Client: My target is a DUF4183 domain-containing protein from Priestia: MATTSLLYVTSSDGEKLEYTDSDASPNSETNEILSPSEVSYINLFINGMIQPQSNYTVEKGKLVLNEPLEETTPIVLQFIIIN

My starting antibody Fv is: VH: QVQLQESGAELVRPGASVKLSCKASGYTFTHHTFNWVKQRPGQGLEWIGNIIAKSGKINYNQKFKDKATLTVDKSSNTAYIQLSSPTSEDSAVYYCTRTEEMKQYWGQGTTLTVSA VL: DIQLTQSPALMSASPGEKVTMTCSASSSSSMGYWYQQKPRSSPKPWIYLSYNLASGVPARFSGSGSGTSYSLTISSMEAEDAATYYCQQRPSYVRTFGGGTKLELK

Computed backbone of the complex, before any changes:
């Protein structure tokens, strides 16, 4: 049983709620935001803090937050795939 | 291709309430925050406020909180600004904008003229 | 509420000259944003998060910021750069524009 972890990394501009594949920083392991149906598990970290799933939604190519973050706040979306 | 299409130019008399619209297309309306910006002729930009389309939560510039009312209509993908009791000071171009860091989208602007 | 003071309000530059304009903020905790506006046009995003060029902005433009002072620099003026430039800050959930710097071709 193999586990793969892929990170999508970005940061806030102080206003943005919707993040797409094109918002990935160069430091990301993937430029693609995977659908929950394509992976085993998804975690969201805001400023290093794991978020409850009620604070966001994920669909293929999109991460949507309920409220804007302070500018420059680091955002990490982790996709876990268990084969 | 994201578009913000603002309503046409308006000519109103002082005191006659006016409502300007900004119709969004090419994306999911409820995933964004919409800003309104005022620019008087030959003058700079003033931020009026913004509205989170999903929740309807509004942030106002304190200067405009008694002048402007921001709303959204999710069924028509349209953001609105209503101006109460317009005066000649309200004659301006009004822009709606949706912001993403590298792809900020601005409407074409609506010219409001408040005649004497 | 944050106050932004842009300076100068009006400036001229000949082709090839280095241009620098500034934006002073009353608070040091926010990044700087810049917009270019030409007559009869909507403002265009130009610089975001103090240092980054928006898509399509020529490499001769750069931004910098330190504390409450932010600047936009053009390394070599070109005729198409004549425009009004506005700075903006986004503290918390409030947005503030500076008064603008009008840059004219000399």
């Amino acid at each position: 049983m193999a586990t793969t972890s892929l990170l999508y990394v970005t940061s806030s501009d102080g206003e943005k709620l919707e993040y797409t594949d094109s918002d990935a920083s160069p430091n990301s392991e993937t430029n693609e935001i995977l659908s929950p149906s394509e992976v085993s598990y998804i975690n969201l970290f805001i400023n290093g803090m794991i978020q409850p799933q009620s604070n966001y939604t994920v669909e293929k190519g999109k991460l949507v937050l309920n409220e804007p973050l302070e500018e420059t706040t680091p955002i990490v979306l982790q996709f876990i795939i268990i084969n | 291709q994201v578009q913000l299409q603002e309503s046409g130019a308006e000519l109103v008399r002082p005191g006659a309430s006016v409502k300007l619209s900004c119709k969004a297309s090419g994306y999911t309306f409820t995933h964004h925050t919409f800003n309104w910006v005022k620019q008087r002729p030959g003058q700079g930009l003033e931020w009026i406020g913004n509205i989170i389309a999903k929740s309807g939560k509004i942030n106002y510039n304190q200067k405009f909180k008694d002048k402007a009312t921001l709303t959204v209509d999710k069924s028509s993908n349209t953001a609105y600004i209503q101006l109460s009791s317009p005066t000649s000071e309200d004659s301006a171009v009004y822009y709606c904008t949706r912001t993403e860091e590298m792809k900020q989208y601005w409407g074409q602007g609506t010219t409001l003229t408040v005649s004497a | 509420d944050i106050q932004l003071t842009q300076s100068p309000a009006l400036m001229s530059a000949s082709p090839g000259e280095k241009v620098t304009m500034t934006c002073s903020a009353s608070s040091s905790s926010s990044m700087g944003y810049w917009y270019q506006q030409k007559p009869r046009s909507s403002p265009k995003p130009w610089i975001y998060l103090s240092y980054n060029l928006a898509s399509g902005v020529p490499a001769r433009f750069s931004g910098s910021g330190s504390g409450t002072s932010y600047s936009l620099t053009i390394s070599s003026m070109e005729a198409e750069d004549a425009a009004t430039y506005y700075c903006q800050q986004r503290p918390s959930y409030v947005r503030t524009f500076g008064g603008g710097t009008k840059l004219e071709l000399k």

How does it sit?

Consultant: All structures and outcomes here come from comparing predictions, not from measurement. Numbering is sequential along each chain; binder residues carry VH or VL, and unprefixed residues are the target's.

The Fv covers an acidic surface. VH H31 and VH H32 lie against E18, while VH N35, VH T99 and VL R95 converge on E15 in the preceding loop. VL R90 pairs with D13, and VL CDR1 hydrogen-bonds to E71 in another loop.

Client: Hypothetically, would VH H31Y + VH E101S + VH K103D make binding worse or better?

Consultant: Better, by prediction, so this becomes the reference. VH Y31 still rests on E18 and V64 but hydrogen-bonds to E59, leaving VH H32 to bond with E18. VH S101 adds a side-chain hydrogen bond to D13 and removes a negative charge beside it, plausibly a better match. VH D103 only grazes K16. No single swap can take the credit.

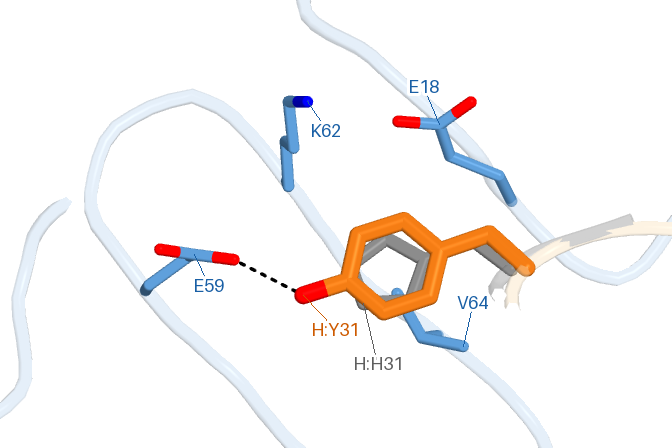
VH H31Y near E18, E59 and V64, with the old side chain gray, the new orange and target residues blue. In every panel, a dashed line is a polar contact in that particular model; the text follows the consensus of the predictions, so the two can differ.

Client: Does the VH S101R mutant hold on more tightly?

Consultant: Seemingly not; its predicted grip loosens. Arginine reaches T10 and the S11 backbone and forms a salt bridge with D23, but gives up serine's side-chain bond to D13. That short-range bond may be worth more than the added reach.

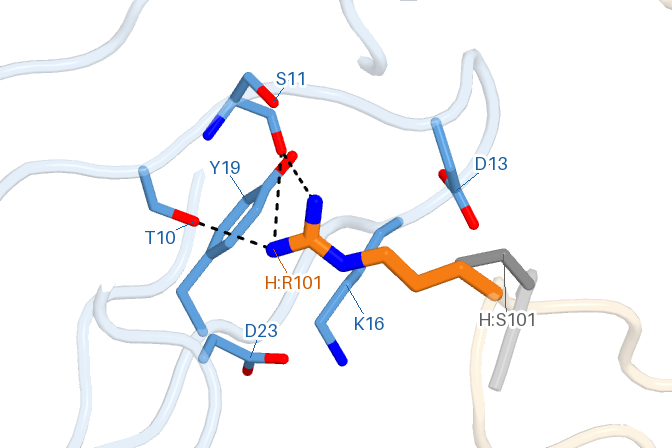
VH S101R with T10, S11, D13 and D23.

Client: Is VH T33S + VL R95Y better, worse or the same as the reference?

Consultant: Better, as modelled, and both swaps stay. VL Y95 trades arginine's salt bridge with E15 and bond to the G14 backbone for a hydrogen bond and packing against E15. VH S33, like the threonine, only brushes E15 and L17. Elsewhere, VH E100 gains a salt bridge with K16 and VL Y93 meets L69, so some benefit may be indirect.

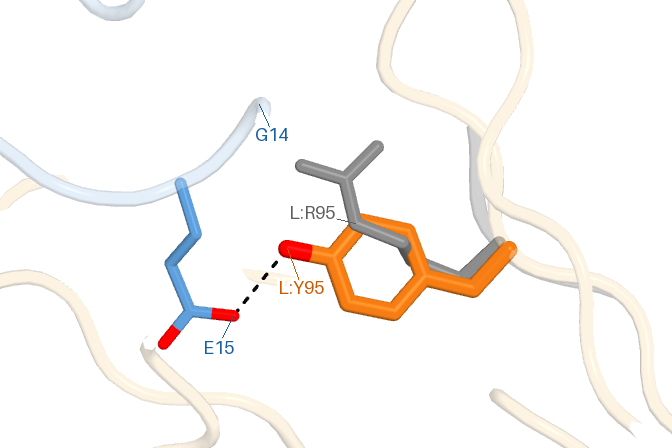
VL R95Y beside G14 and E15.

Client: Is VH Y31V + VH I52M + VH E100D an upgrade?

Consultant: No, a steep predicted downgrade, with no reliable placement to show new contacts. In the reference, VH Y31 bonds to E59, VH I52 skims the loop around P68, and VH E100 pairs with K16. A shorter aspartate might reach K16 poorly, but any of these swaps could be responsible.

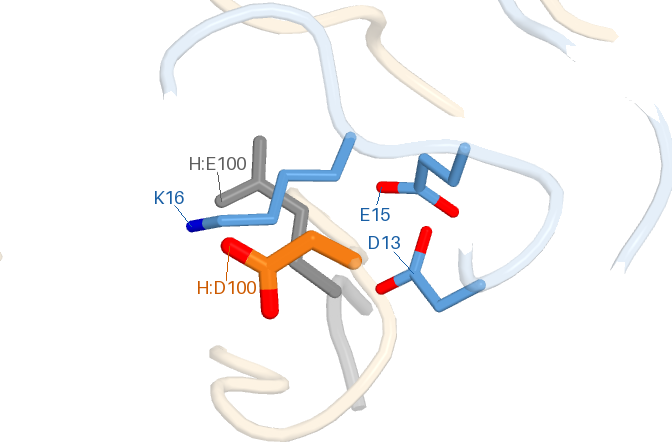
VH E100D laid onto the reference pose, near D13, E15 and K16.

Client: What is your best estimate: does VH I52V + VH T99I + VH E100Q strengthen, weaken or preserve binding?

Consultant: Weakens it greatly, by this estimate. The mutant finds no dependable pose, so I can only infer why. Isoleucine lacks the hydroxyl that VH T99 offers E15, and glutamine lacks the charge that pairs VH E100 with K16.

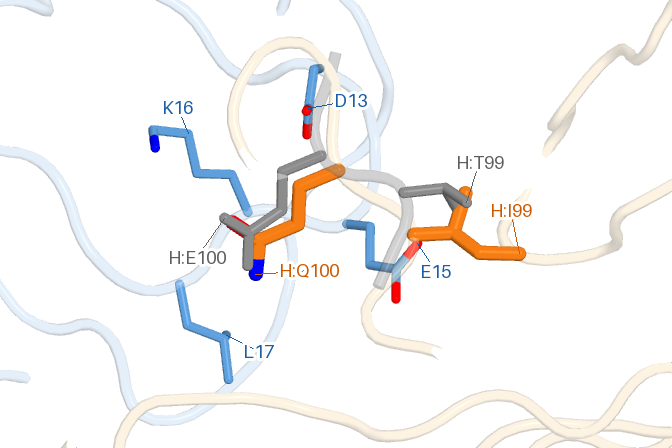
VH T99I + VH E100Q near D13, E15, K16 and L17.

Client: Would VH H32Y + VL Y95R make this a worse binder or a better one?

Consultant: Much worse, the prediction says, and how it would dock is uncertain. The swaps replace a histidine bonded to E18 and a tyrosine bonded to E15. Restoring a positive charge beside E15 is evidently not enough to carry this pair.

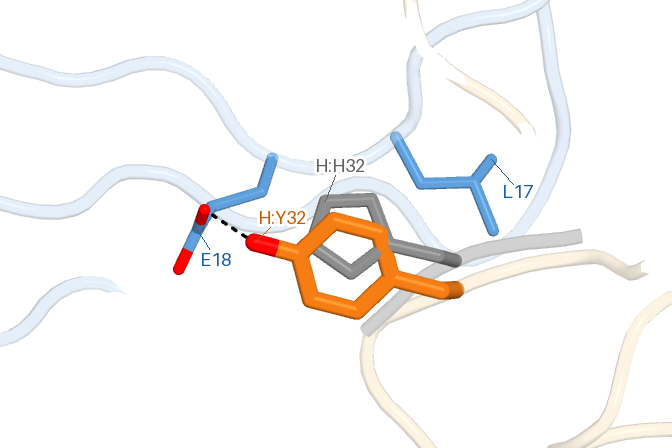
VH H32Y beside L17 and E18.

Client: Does VH Y31H + VL Y33L + VL S92V grip the target more tightly?

Consultant: Seemingly not; its modelled grip loosens sharply, leaving no trustworthy pose. In the reference, VL Y33 hydrogen-bonds to E71 and the D13 backbone, and VL S92 to E70. Leucine and valine side chains cannot make such bonds, which may leave those acids without partners.

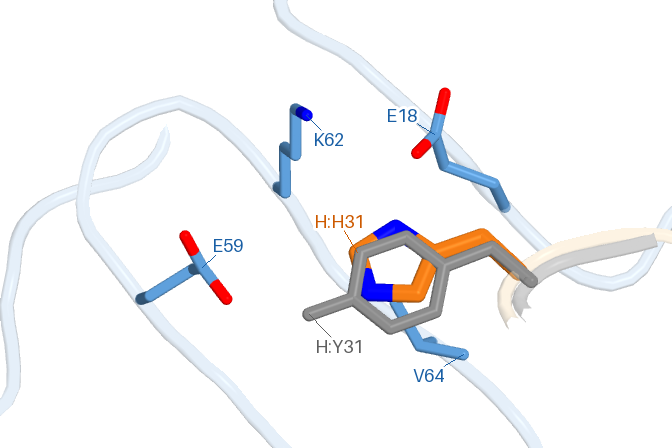
VH Y31H near E18, E59 and V64.

Client: How does VH Y31N + VL Y33W + VL Y95F compare with the reference: better, worse or the same?

Consultant: Better, as computed, and all three carry forward. VH N31 exchanges the E59 bond for one to E18, which VH H32 relinquishes. VL W33 keeps a bond to E71 and lies against D13 instead of bonding to its backbone. VL F95 loses the E15 bond and makes only glancing contact. That hydroxyl appears dispensable here, though the swaps' effects cannot be separated.

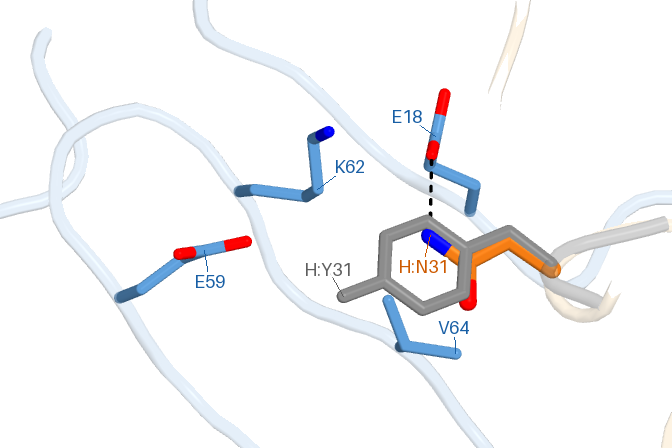
VH Y31N near E18, E59 and V64.

Client: Is VH N31Y + VH H32Y an upgrade?

Consultant: No, a large downgrade in the prediction. Both rings lie against E18, and the hydrogen bond to it passes from VH position 31 to VH Y32. Farther away, VH E100 loses its K16 salt bridge and VL Y93 its bond to the P68 backbone. Since VH Y31 appears in earlier improvements, I suspect VH Y32 or the combined bulk.

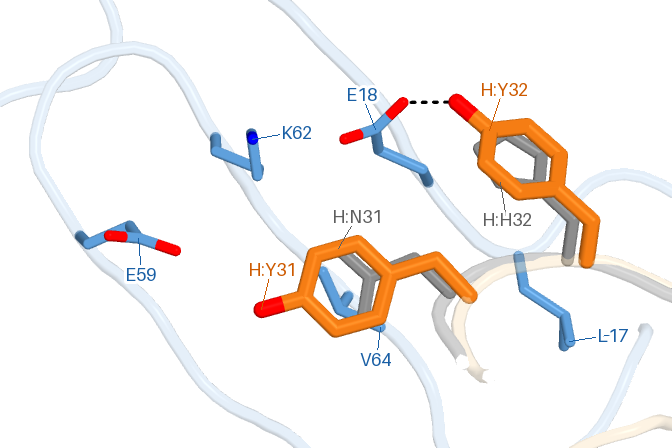
VH N31Y + VH H32Y with L17, E18, E59 and V64.

Client: Do you estimate that VL P91S strengthens, weakens or preserves binding?

Consultant: Strengthens, by this estimate, making it the new reference. Either residue only brushes E70. VL S30 settles against E71, while several contacts disappear, including a salt bridge from VL R90 to E15. The contacts don't explain the gain; replacing proline may let the loop relax.

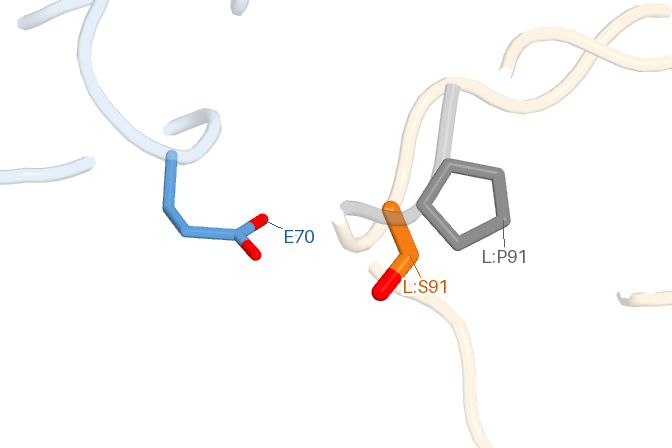
VL P91S beside E70.

Client: Hypothetically, would VH T28I make binding worse or better?

Consultant: Neither, as predicted, so the threonine stays. It skims E18 and K62, and isoleucine skims only K62. This position seems too peripheral for the swap to matter.

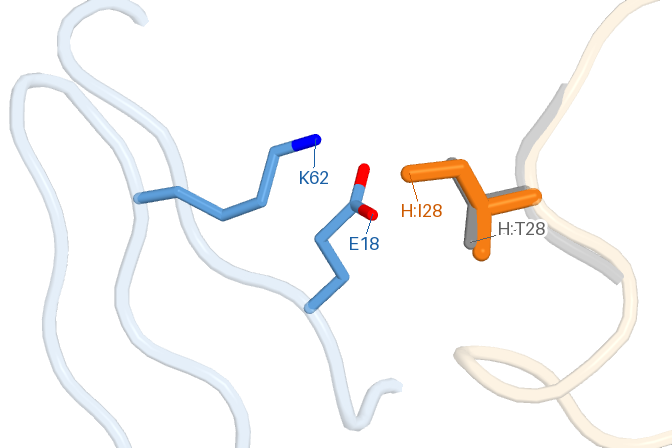
VH T28I near E18 and K62.

Client: Does the VL R90K mutant hold the target more tightly?

Consultant: Seemingly not; its computed hold weakens. Lysine forms a salt bridge with E15 but drops arginine's bond to the D13 backbone, and VH E100 loses its pairing with K16. Because the charge is unchanged, arginine's reach and hydrogen-bonding geometry probably matter.

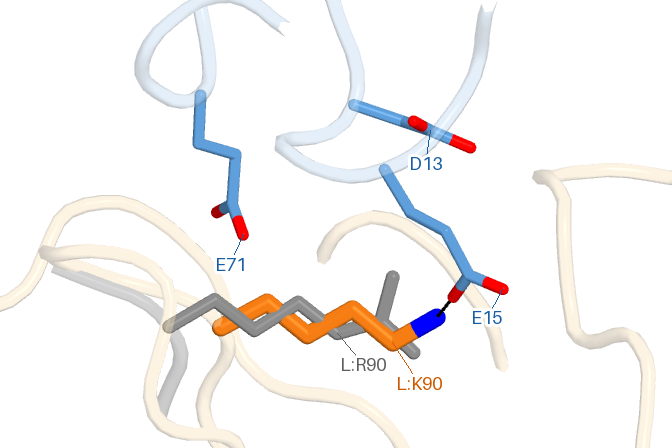
VL R90K with D13, E15 and E71.

Client: Is VH K57R + VL Y93D better, worse or the same as the reference?

Consultant: Worse, by prediction. VH R57 keeps the salt bridge with E67 and adds packing. VL Y93 lies across P68, L69 and E70, whereas aspartate makes no lasting contact. Losing that ring and putting negative charge near an acidic loop is the likelier cause, though it isn't isolated.

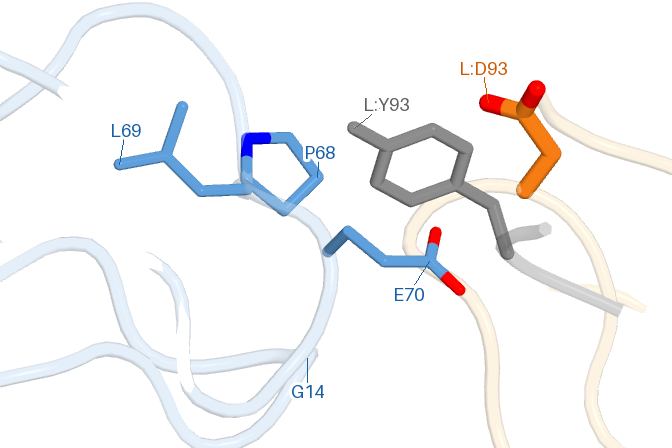
VL Y93D near P68, L69 and E70.

Client: Is VL S30F an upgrade?

Consultant: No, a major downgrade as modelled. Serine fits against E71, while phenylalanine hardly meets it, and VL L49 loses its E71 contact too. New contacts with E15 and P68 don't compensate. A bulky nonpolar ring probably disturbs the fit around this glutamate.

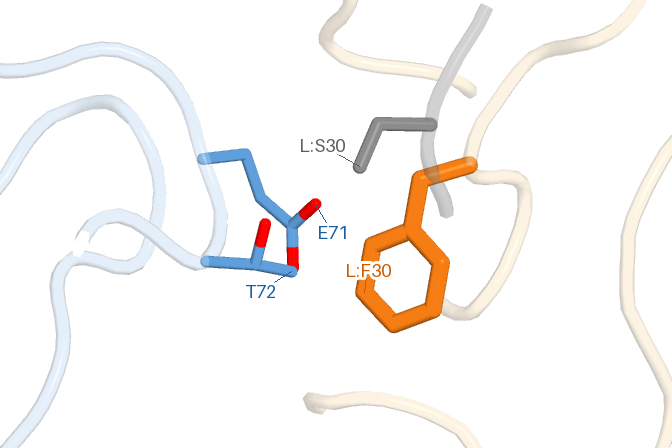
VL S30F beside E71 and T72.

Client: By your estimate, does VL F95W strengthen, weaken or preserve binding?

Consultant: It is expected to weaken it greatly. Phenylalanine grazes G14 and E15, tryptophan only E15. Although VH S33 gains a bond to E15, VH T99 loses its backbone bond and VH E100 its packing there. The larger ring may shift E15 away from VH CDR3.

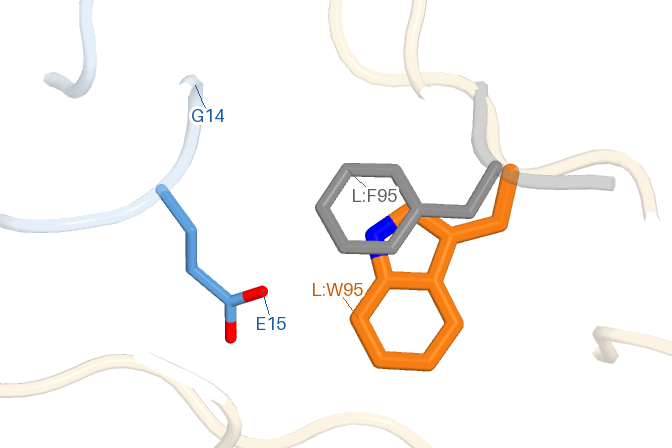
VL F95W beside G14 and E15.

Client: Would VH T99G + VH S101R make binding worse or better?

Consultant: Far worse, according to the prediction. Glycine keeps the backbone bond to E15 but loses threonine's side-chain bond. Arginine again reaches T10 and S11 at the cost of serine's bond to D13. It is already unfavorable alone, and removing a second hydroxyl may compound the loss.

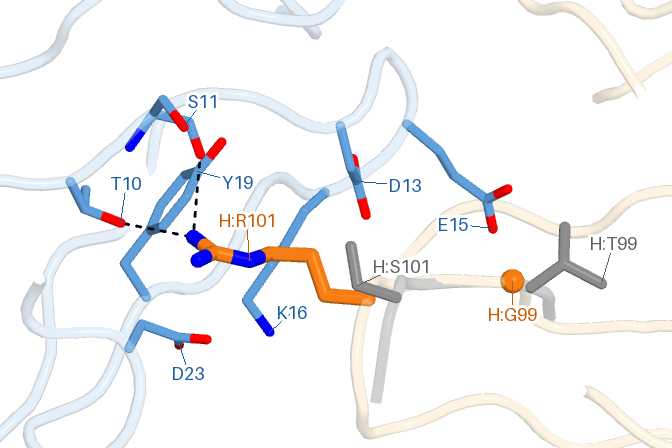
VH T99G + VH S101R with T10, S11, D13 and E15.

Client: Which design comes out best overall?

Consultant: The one carrying VH H31N + VH T33S + VH E101S + VH K103D + VL Y33W + VL P91S + VL R95F. It has a confidently modelled interface and is predicted to bind far better than the start: VH: QVQLQESGAELVRPGASVKLSCKASGYTFTNHSFNWVKQRPGQGLEWIGNIIAKSGKINYNQKFKDKATLTVDKSSNTAYIQLSSPTSEDSAVYYCTRTESMDQYWGQGTTLTVSA VL: DIQLTQSPALMSASPGEKVTMTCSASSSSSMGWWYQQKPRSSPKPWIYLSYNLASGVPARFSGSGSGTSYSLTISSMEAEDAATYYCQQRSSYVFTFGGGTKLELK

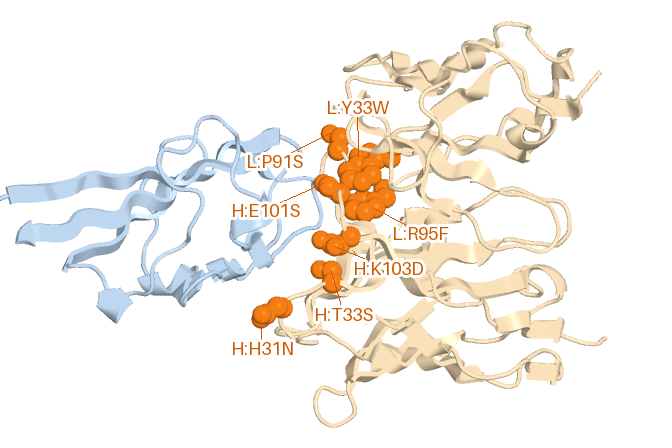
The final complex, target pale blue and binder pale orange, with side chains that differ from the start as orange spheres.

Client: What does this target want from a binder?

Consultant: The predictions favor well-placed hydrogen-bond donors, mostly neutral, for its acids: VH S101 for D13, VH N35 and VH T99 for E15, VH N31 for E18, VL S92 for E70 and VL W33 for E71. Charged residues fit where they have specific partners: VH E100 with K16, VH K57 with E67 and VL R90 with the D13 backbone. The favored design also has the VL Y93 ring across P68 to E70, VL M31 against E71 and T72, and serine at VL 91.

They disfavor arginine at VH 101, lysine at VL 90, phenylalanine at VL 30 and tryptophan at VL 95, where phenylalanine or tyrosine fits. Tyrosine at VH 32 and aspartate at VL 93 are also suspect, though each appears only alongside another swap.